# Editing a minibinder against a tick carboxypeptidase inhibitor

The target is the carboxypeptidase inhibitor of Rhipicephalus bursa: NECVSKGFGCLPQSDCPQEARLSYGGCSTVCCDLSKLTGCKGKGGECNPLDRQCKELQAESASCGKGQKCCVWLH

The starting binder has 78 residues: NQIDVSPKEIKRIIRRAFKEELKKGKKVEKYFPFSKKAKRKIKEVINELKVLQKNATPKSFKQLRVAQAILEDILANQ

Backbone model:
Amino acid sequence: NECVSKGFGCLPQSDCPQEARLSYGGCSTVCCDLSKLTGCKGKGGECNPLDRQCKELQAESASCGKGQKCCVWLH
Amino acid sequence: NQIDVSPKEIKRIIRRAFKEELKKGKKVEKYFPFSKKAKRKIKEVINELKVLQKNATPKSFKQLRVAQAILEDILANQ
């Protein structure tokens, strides 16, 4: 599709902030500039309390603020 | 048409990144530092995951992006 051939990705609207959204076609969802997806959520993680047992992305935990860490789940 | 990559396949791709260290009976996440060859292999798998993401279904995309982030975090903690 056009979006992918331009080097971008198709993401659900909930995973693509409006400033990263592109008008290229081919997605049933939205075309997203993946280079603009930063921080924990942008890398596919979720901010959780420090005592949560999870796989942490240490580099992204700072984006979660005090008392939280960036957790990822690989199902 | 988008591609669906199963969780089992994603885990297989991740294990491929550490093939050399697993042959030695090592627990990959506990053995630092990685050799230059091992780091190159991990980077190759990261690139493969990036390519798969470009035409993945939304569900597969999220899991592929998580897999990429895990490998990048492992490299960053060297």

The binder meets the site mainly through its third helix. Its F61 lies against target L11 and L34, while V66, A69 and I70 cover a patch around target L57, V72 and L74. Binder Q63, R65 and D73 form hydrogen bonds to the target's backbone.

Every structure and outcome here is computed, and nothing comes from a binding measurement. Each candidate edits the running best, initially the starting binder.

## What follows from N to V at position 55, F to V at 61 and D to Y at 73?

These edits are expected to hurt greatly. Valine may fall short of the target leucines that F61 reaches, and tyrosine may disrupt the bonds from D73 to target Q58 and A59. The candidate cannot be placed reliably, so its contacts are unknown.

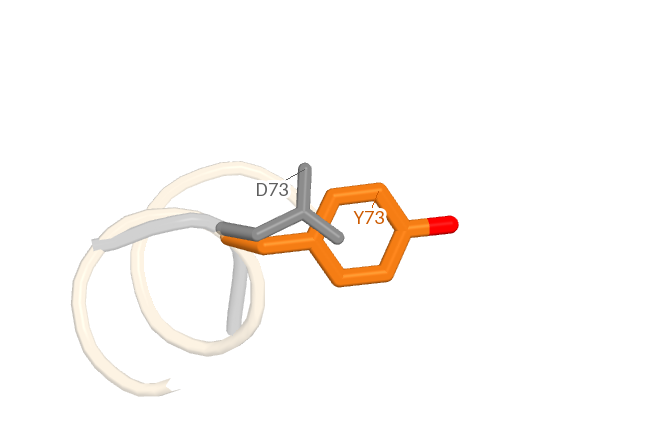
D to Y at position 73, with the old binder overlaid on the new pose, appears in gray (old) and orange (new); target residues, blue elsewhere, are too distant to draw. Here and below, any dashes link polar atoms that lie close in one sampled model; some don't hold up in repeat predictions, and the text doesn't count them.

## What about Q to E at position 2, Q to M at 63, R to K at 65 and D to E at 73?

The set is expected to hurt, and leaves the binding geometry uncertain. Binder Q63 bonds to the backbone of target W73 and H75, and R65 to that of target L37 and G42. Methionine and lysine probably cannot reproduce this network.

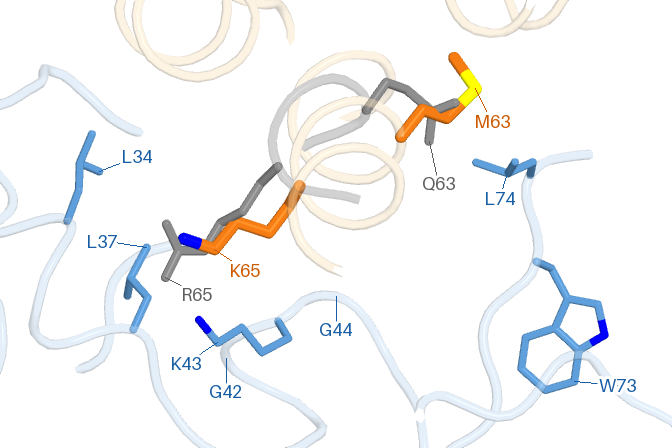
R to K at position 65 and Q to M at 63, with target L37, G42 and W73.

## How do F to M at position 61, Q to N at 63, V to S at 66 and I to L at 70 fare?

Together they are expected to hurt badly. No dependable complex emerges. Polar serine seems ill suited to replace V66 against target V72 and L74, though any of the four edits could contribute.

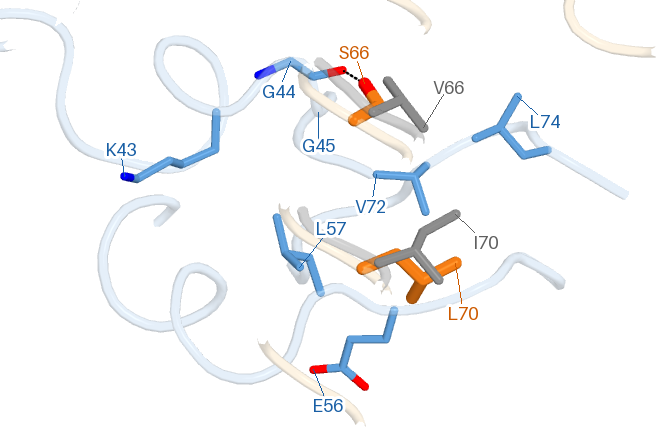
V to S at position 66 and I to L at 70, with target G44, V72 and L74.

## What comes of I to Y at position 14, Q to W at 63 and R to W at 65?

This combination is expected to hurt severely. Two bulky rings replace flexible side chains that bond to target backbone, plausibly crowding the site, but the new placement is too uncertain to tell.

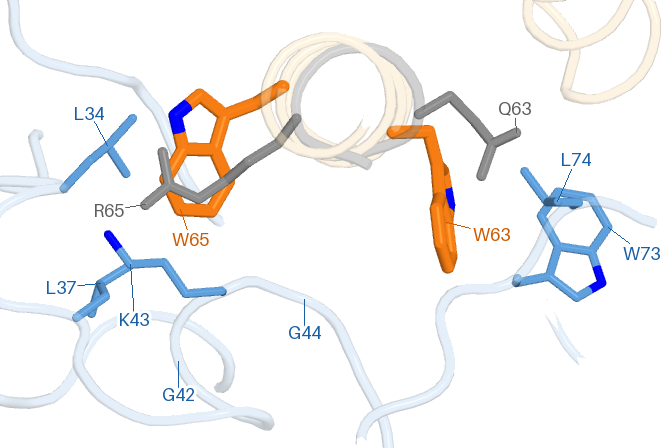
R to W at position 65 and Q to W at 63, with target L37, G42 and W73.

## What happens with P to L at position 58, V to S at 66 and I to N at 70?

The edits are expected to hurt greatly, with no reliable docking. Binder P58 rests on target P12, while V66 and I70 share target V72. Making that pair polar probably sacrifices hydrophobic burial.

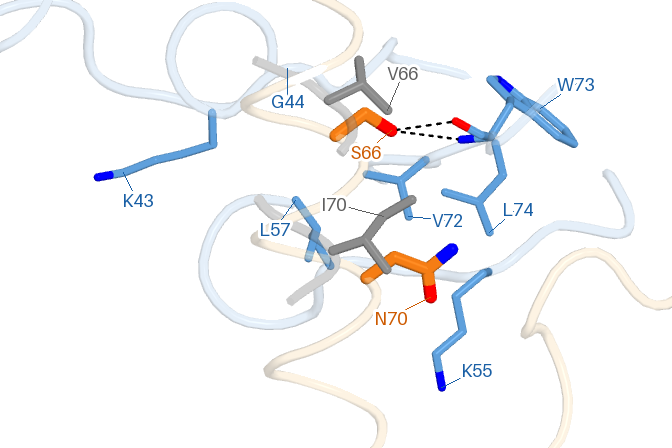
V to S at position 66 and I to N at 70, with target K55, V72 and L74.

## What follows from R to K at position 16, Y to K at 31 and D to E at 73?

These edits are expected to help, and the candidate becomes the running best. One carbon longer than aspartate, E73 reaches target K55 for a salt bridge while keeping contact with target L57 and Q58. Its bond to target A59 goes, as does that from binder N77 to target Q58. Binder R65 gains a bond to the backbone of target L34.

The salt bridge is a plausible cause, but positions 16 and 31 may matter despite making no steady target contact.

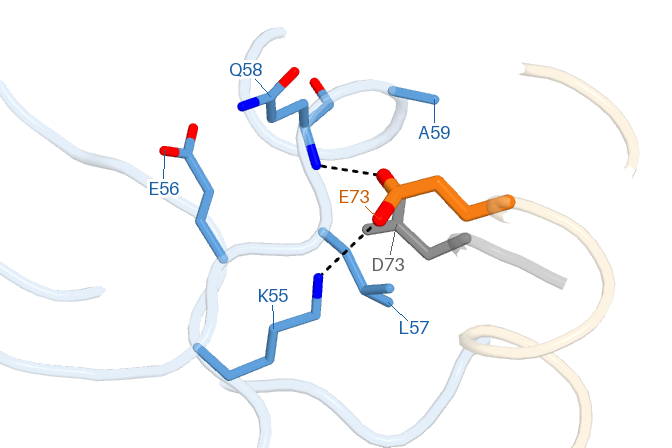
D to E at position 73, with target K55, L57, Q58 and A59.

## How do D to E at position 4 and A to G at 38 fare?

The pair is expected to help and is carried forward. Neither position, one in a loop and one in the second helix, steadily touches the target before or after, so contacts do not explain the gain.

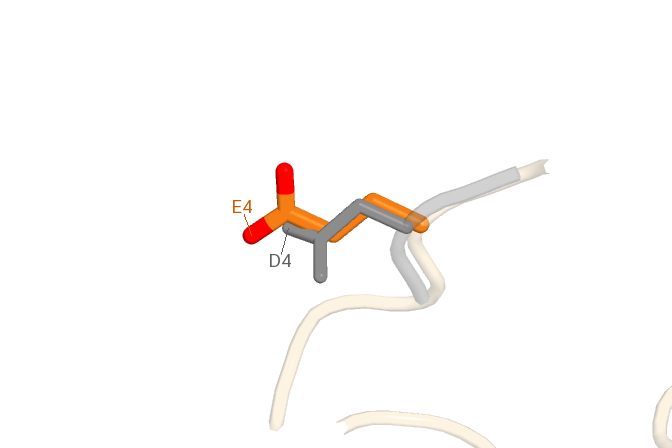
D to E at position 4, with no target residue near enough to draw.

## What about Q to E at position 2, F to L at 61 and V to I at 66?

This set is expected to hurt. L61 and I66 keep their predecessors' partners, and position 2 still only grazes the target. Elsewhere, binder K11 trades target H75 for L74, and binder K54 leaves target G7 and F8. Altered side-chain shapes may shift how the binder sits.

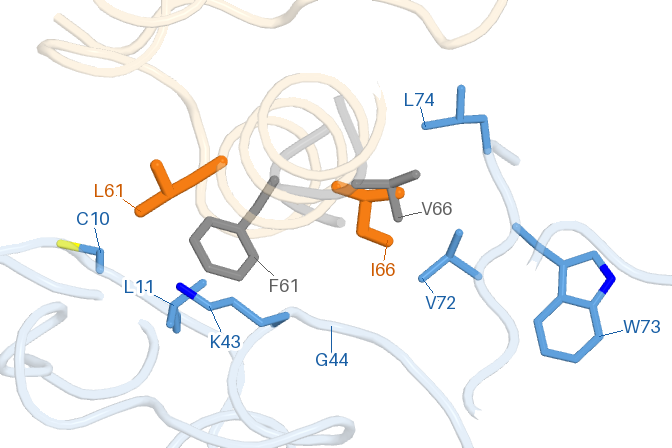
V to I at position 66 and F to L at 61, with target L11, V72 and L74.

## What comes of K to L at position 11, F to K at 61, Q to I at 63 and I to R at 70?

They are expected to hurt severely, leaving no trustworthy arrangement. Burying charges where F61 and I70 meet hydrophobic target residues is probably costly, and the new side chains at 11 and 63 cannot hydrogen-bond to target H75.

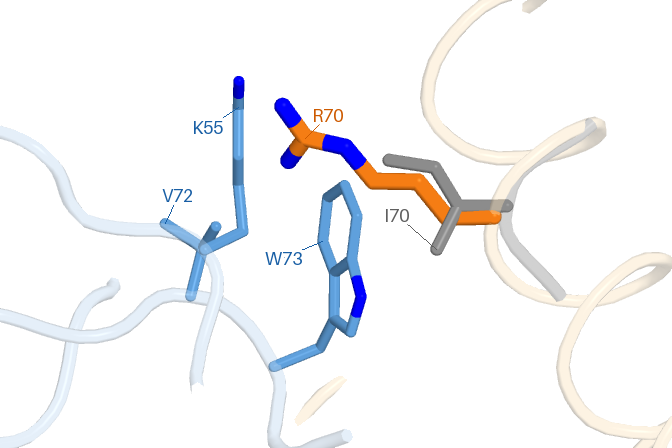
I to R at position 70, with the old binder overlaid on the new pose, beside target K55, V72 and W73.

## What happens with R to F at position 65, I to M at 70 and E to Y at 73?

The combination is expected to hurt greatly. Its contacts are unresolved, but phenylalanine cannot supply the hydrogen bonds of R65, nor tyrosine the salt bridge to target K55.

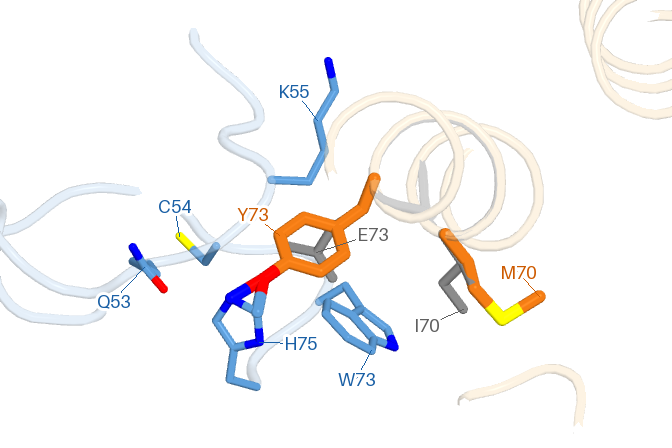
E to Y at position 73 and I to M at 70, with the old binder overlaid on the new pose, beside target K55, W73 and H75.

## What follows from P to I at position 58 and K to Y at 62?

Little difference is expected, and the running best stays. I58 retains target P12, and Y62 retains target G44 while adding a hydrogen bond to target D15. Binder E73 loses contact with target L57, so gains and losses may cancel.

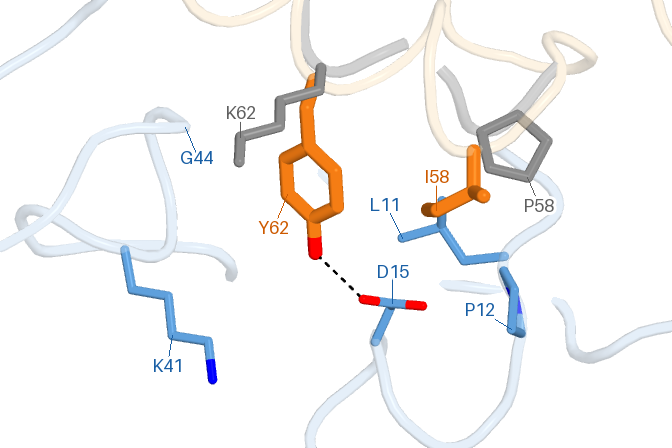
K to Y at position 62 and P to I at 58, with target P12, D15 and G44.

## How do I to K at position 3, F to L at 61, R to K at 65 and V to I at 66 fare?

These edits are expected to hurt badly. The earlier candidate with L61 and I66 keeps a defined interface, whereas this one does not. Lysine may be unable to bridge the backbone of target L34, L37 and G42 as arginine does, although the loop edits also differ.

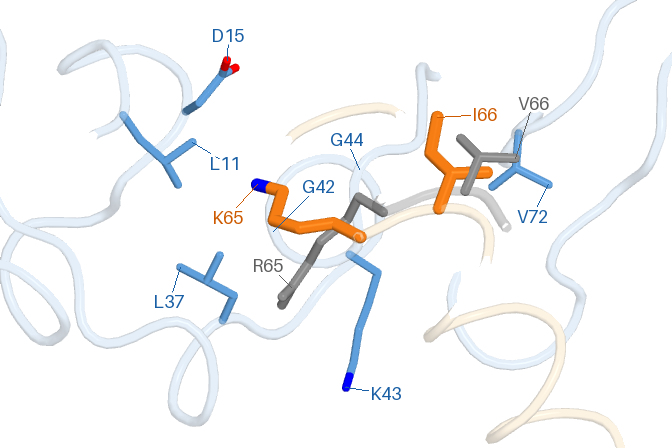
R to K at position 65 and V to I at 66, with target L37, G42 and V72.

## What about K to P at position 36 and Q to L at 63?

The pair is expected to hurt. L63 still touches target L74 but gives up bonds to target W73 and H75. Position 36 has no steady target contact, yet proline could disturb the second helix.

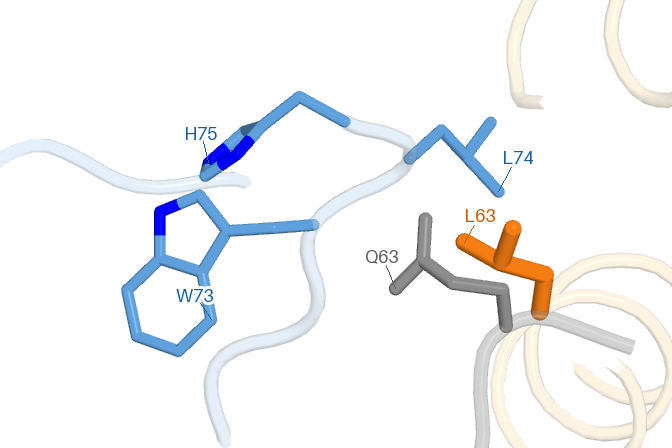
Q to L at position 63, with target W73, L74 and H75.

## What comes of Q to L at position 2, V to W at 66 and E to W at 72?

They are expected to hurt severely, and no clear binding mode results. Tryptophan probably overfills the space V66 occupies against target G44, and replacing E72 removes a salt bridge to target K43.

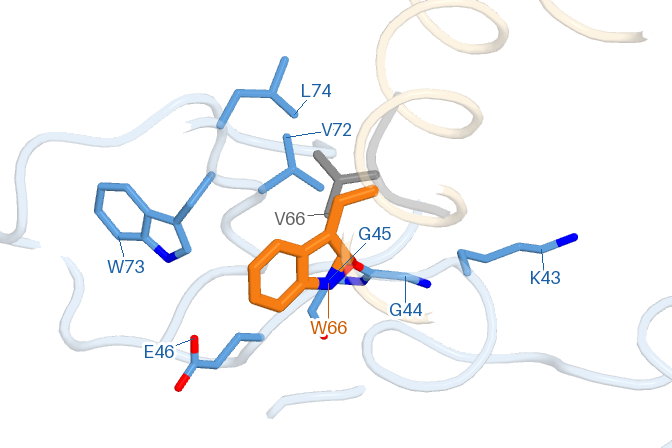
V to W at position 66, with target K43, G44, V72 and L74.

## What happens with Q to Y at position 53, F to M at 61, R to W at 65 and I to M at 70?

This set is expected to hurt greatly. Like every candidate that replaces R65, it lacks a credible placement, suggesting that arginine's bonds to target backbone anchor the helix. The flexible methionines may also fit less snugly.

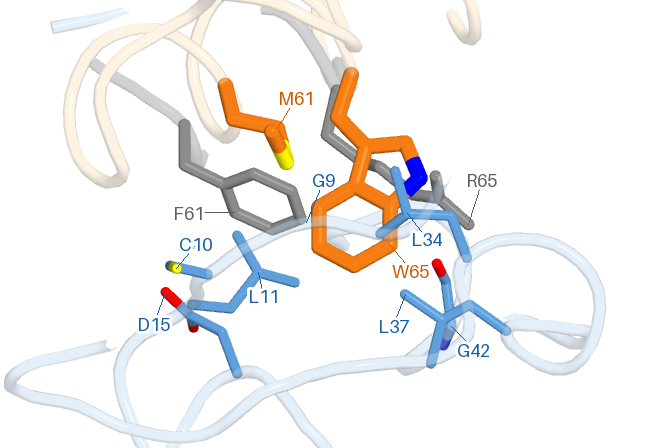
R to W at position 65 and F to M at 61, with target L11, L34, L37 and G42.

## What follows from K to R at position 16, K to Y at 31 and E to D at 73?

Restoring these starting residues is expected to hurt greatly. D73 regains target A59 but loses the salt bridge to target K55, and binder K11 and K54 change partners. This supports the earlier trio as a group without isolating any member.

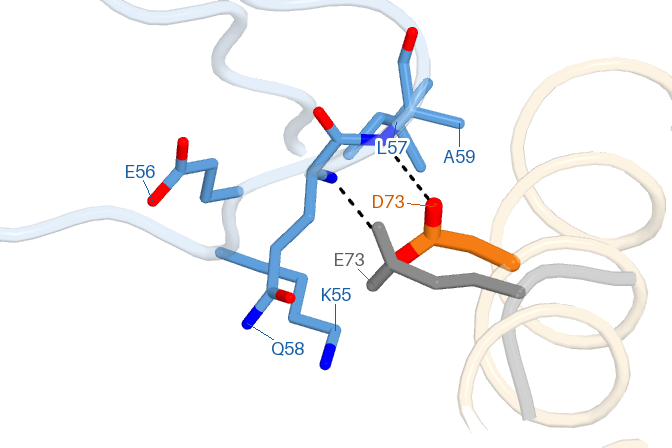
E to D at position 73, with target K55, L57, Q58 and A59.

## How do K to R at position 11, R to K at 40, V to E at 51 and Q to L at 63 fare?

The edits are expected to help slightly and join the running best. Contacts do not explain why: L63 keeps only target L74, position 11 loses its bond to target H75, and positions 40 and 51 make no steady contact. Binder E73 even exchanges its salt bridge for a bond to target A59. Since L63 is tolerated here, proline becomes the likelier cause of the earlier setback.

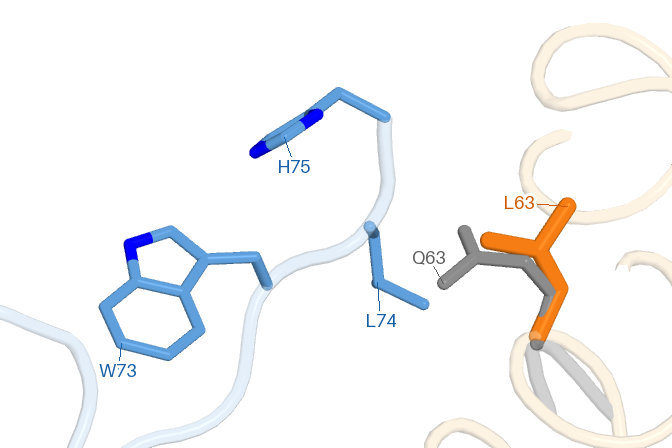
Q to L at position 63, beside target W73, L74 and H75.

## What does this target want from a binder?

That last candidate is the overall best. It is predicted to be far better than the start, with moderate confidence in its modelled interface.

Its sequence is: NQIEVSPKEIRRIIRKAFKEELKKGKKVEKKFPFSKKGKKKIKEVINELKELQKNATPKSFKLLRVAQAILEEILANQ

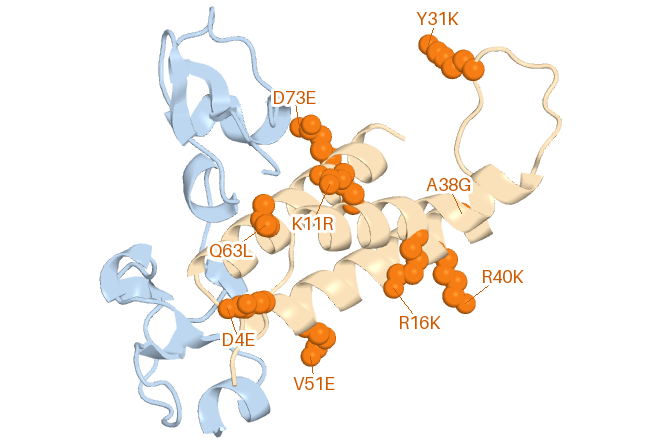
The final complex, with the target pale blue, the binder pale orange and side chains that differ from the start as orange spheres.

The predictions favor a helix with a closely fitted hydrophobic face: aromatic F61 on target L11 and L34, compact V66 on target G44, V72 and L74, A69 on target L57, and I70 on target V72 and L74. They also favor arginine at 65, bonding to the backbone of target L34, L37 and G42, and glutamate at 73, bonding to that of target Q58 and A59. From the second helix, binder K54 adds contacts around target F8 and C10.

Binder positions 58, 62 and 63 appear more tolerant. The predictions disfavor polar or charged residues on the hydrophobic face, extra bulk at 66, replacing R65, tyrosine at 73 and proline at 36. Because every candidate combines edits, each of these preferences remains an inference.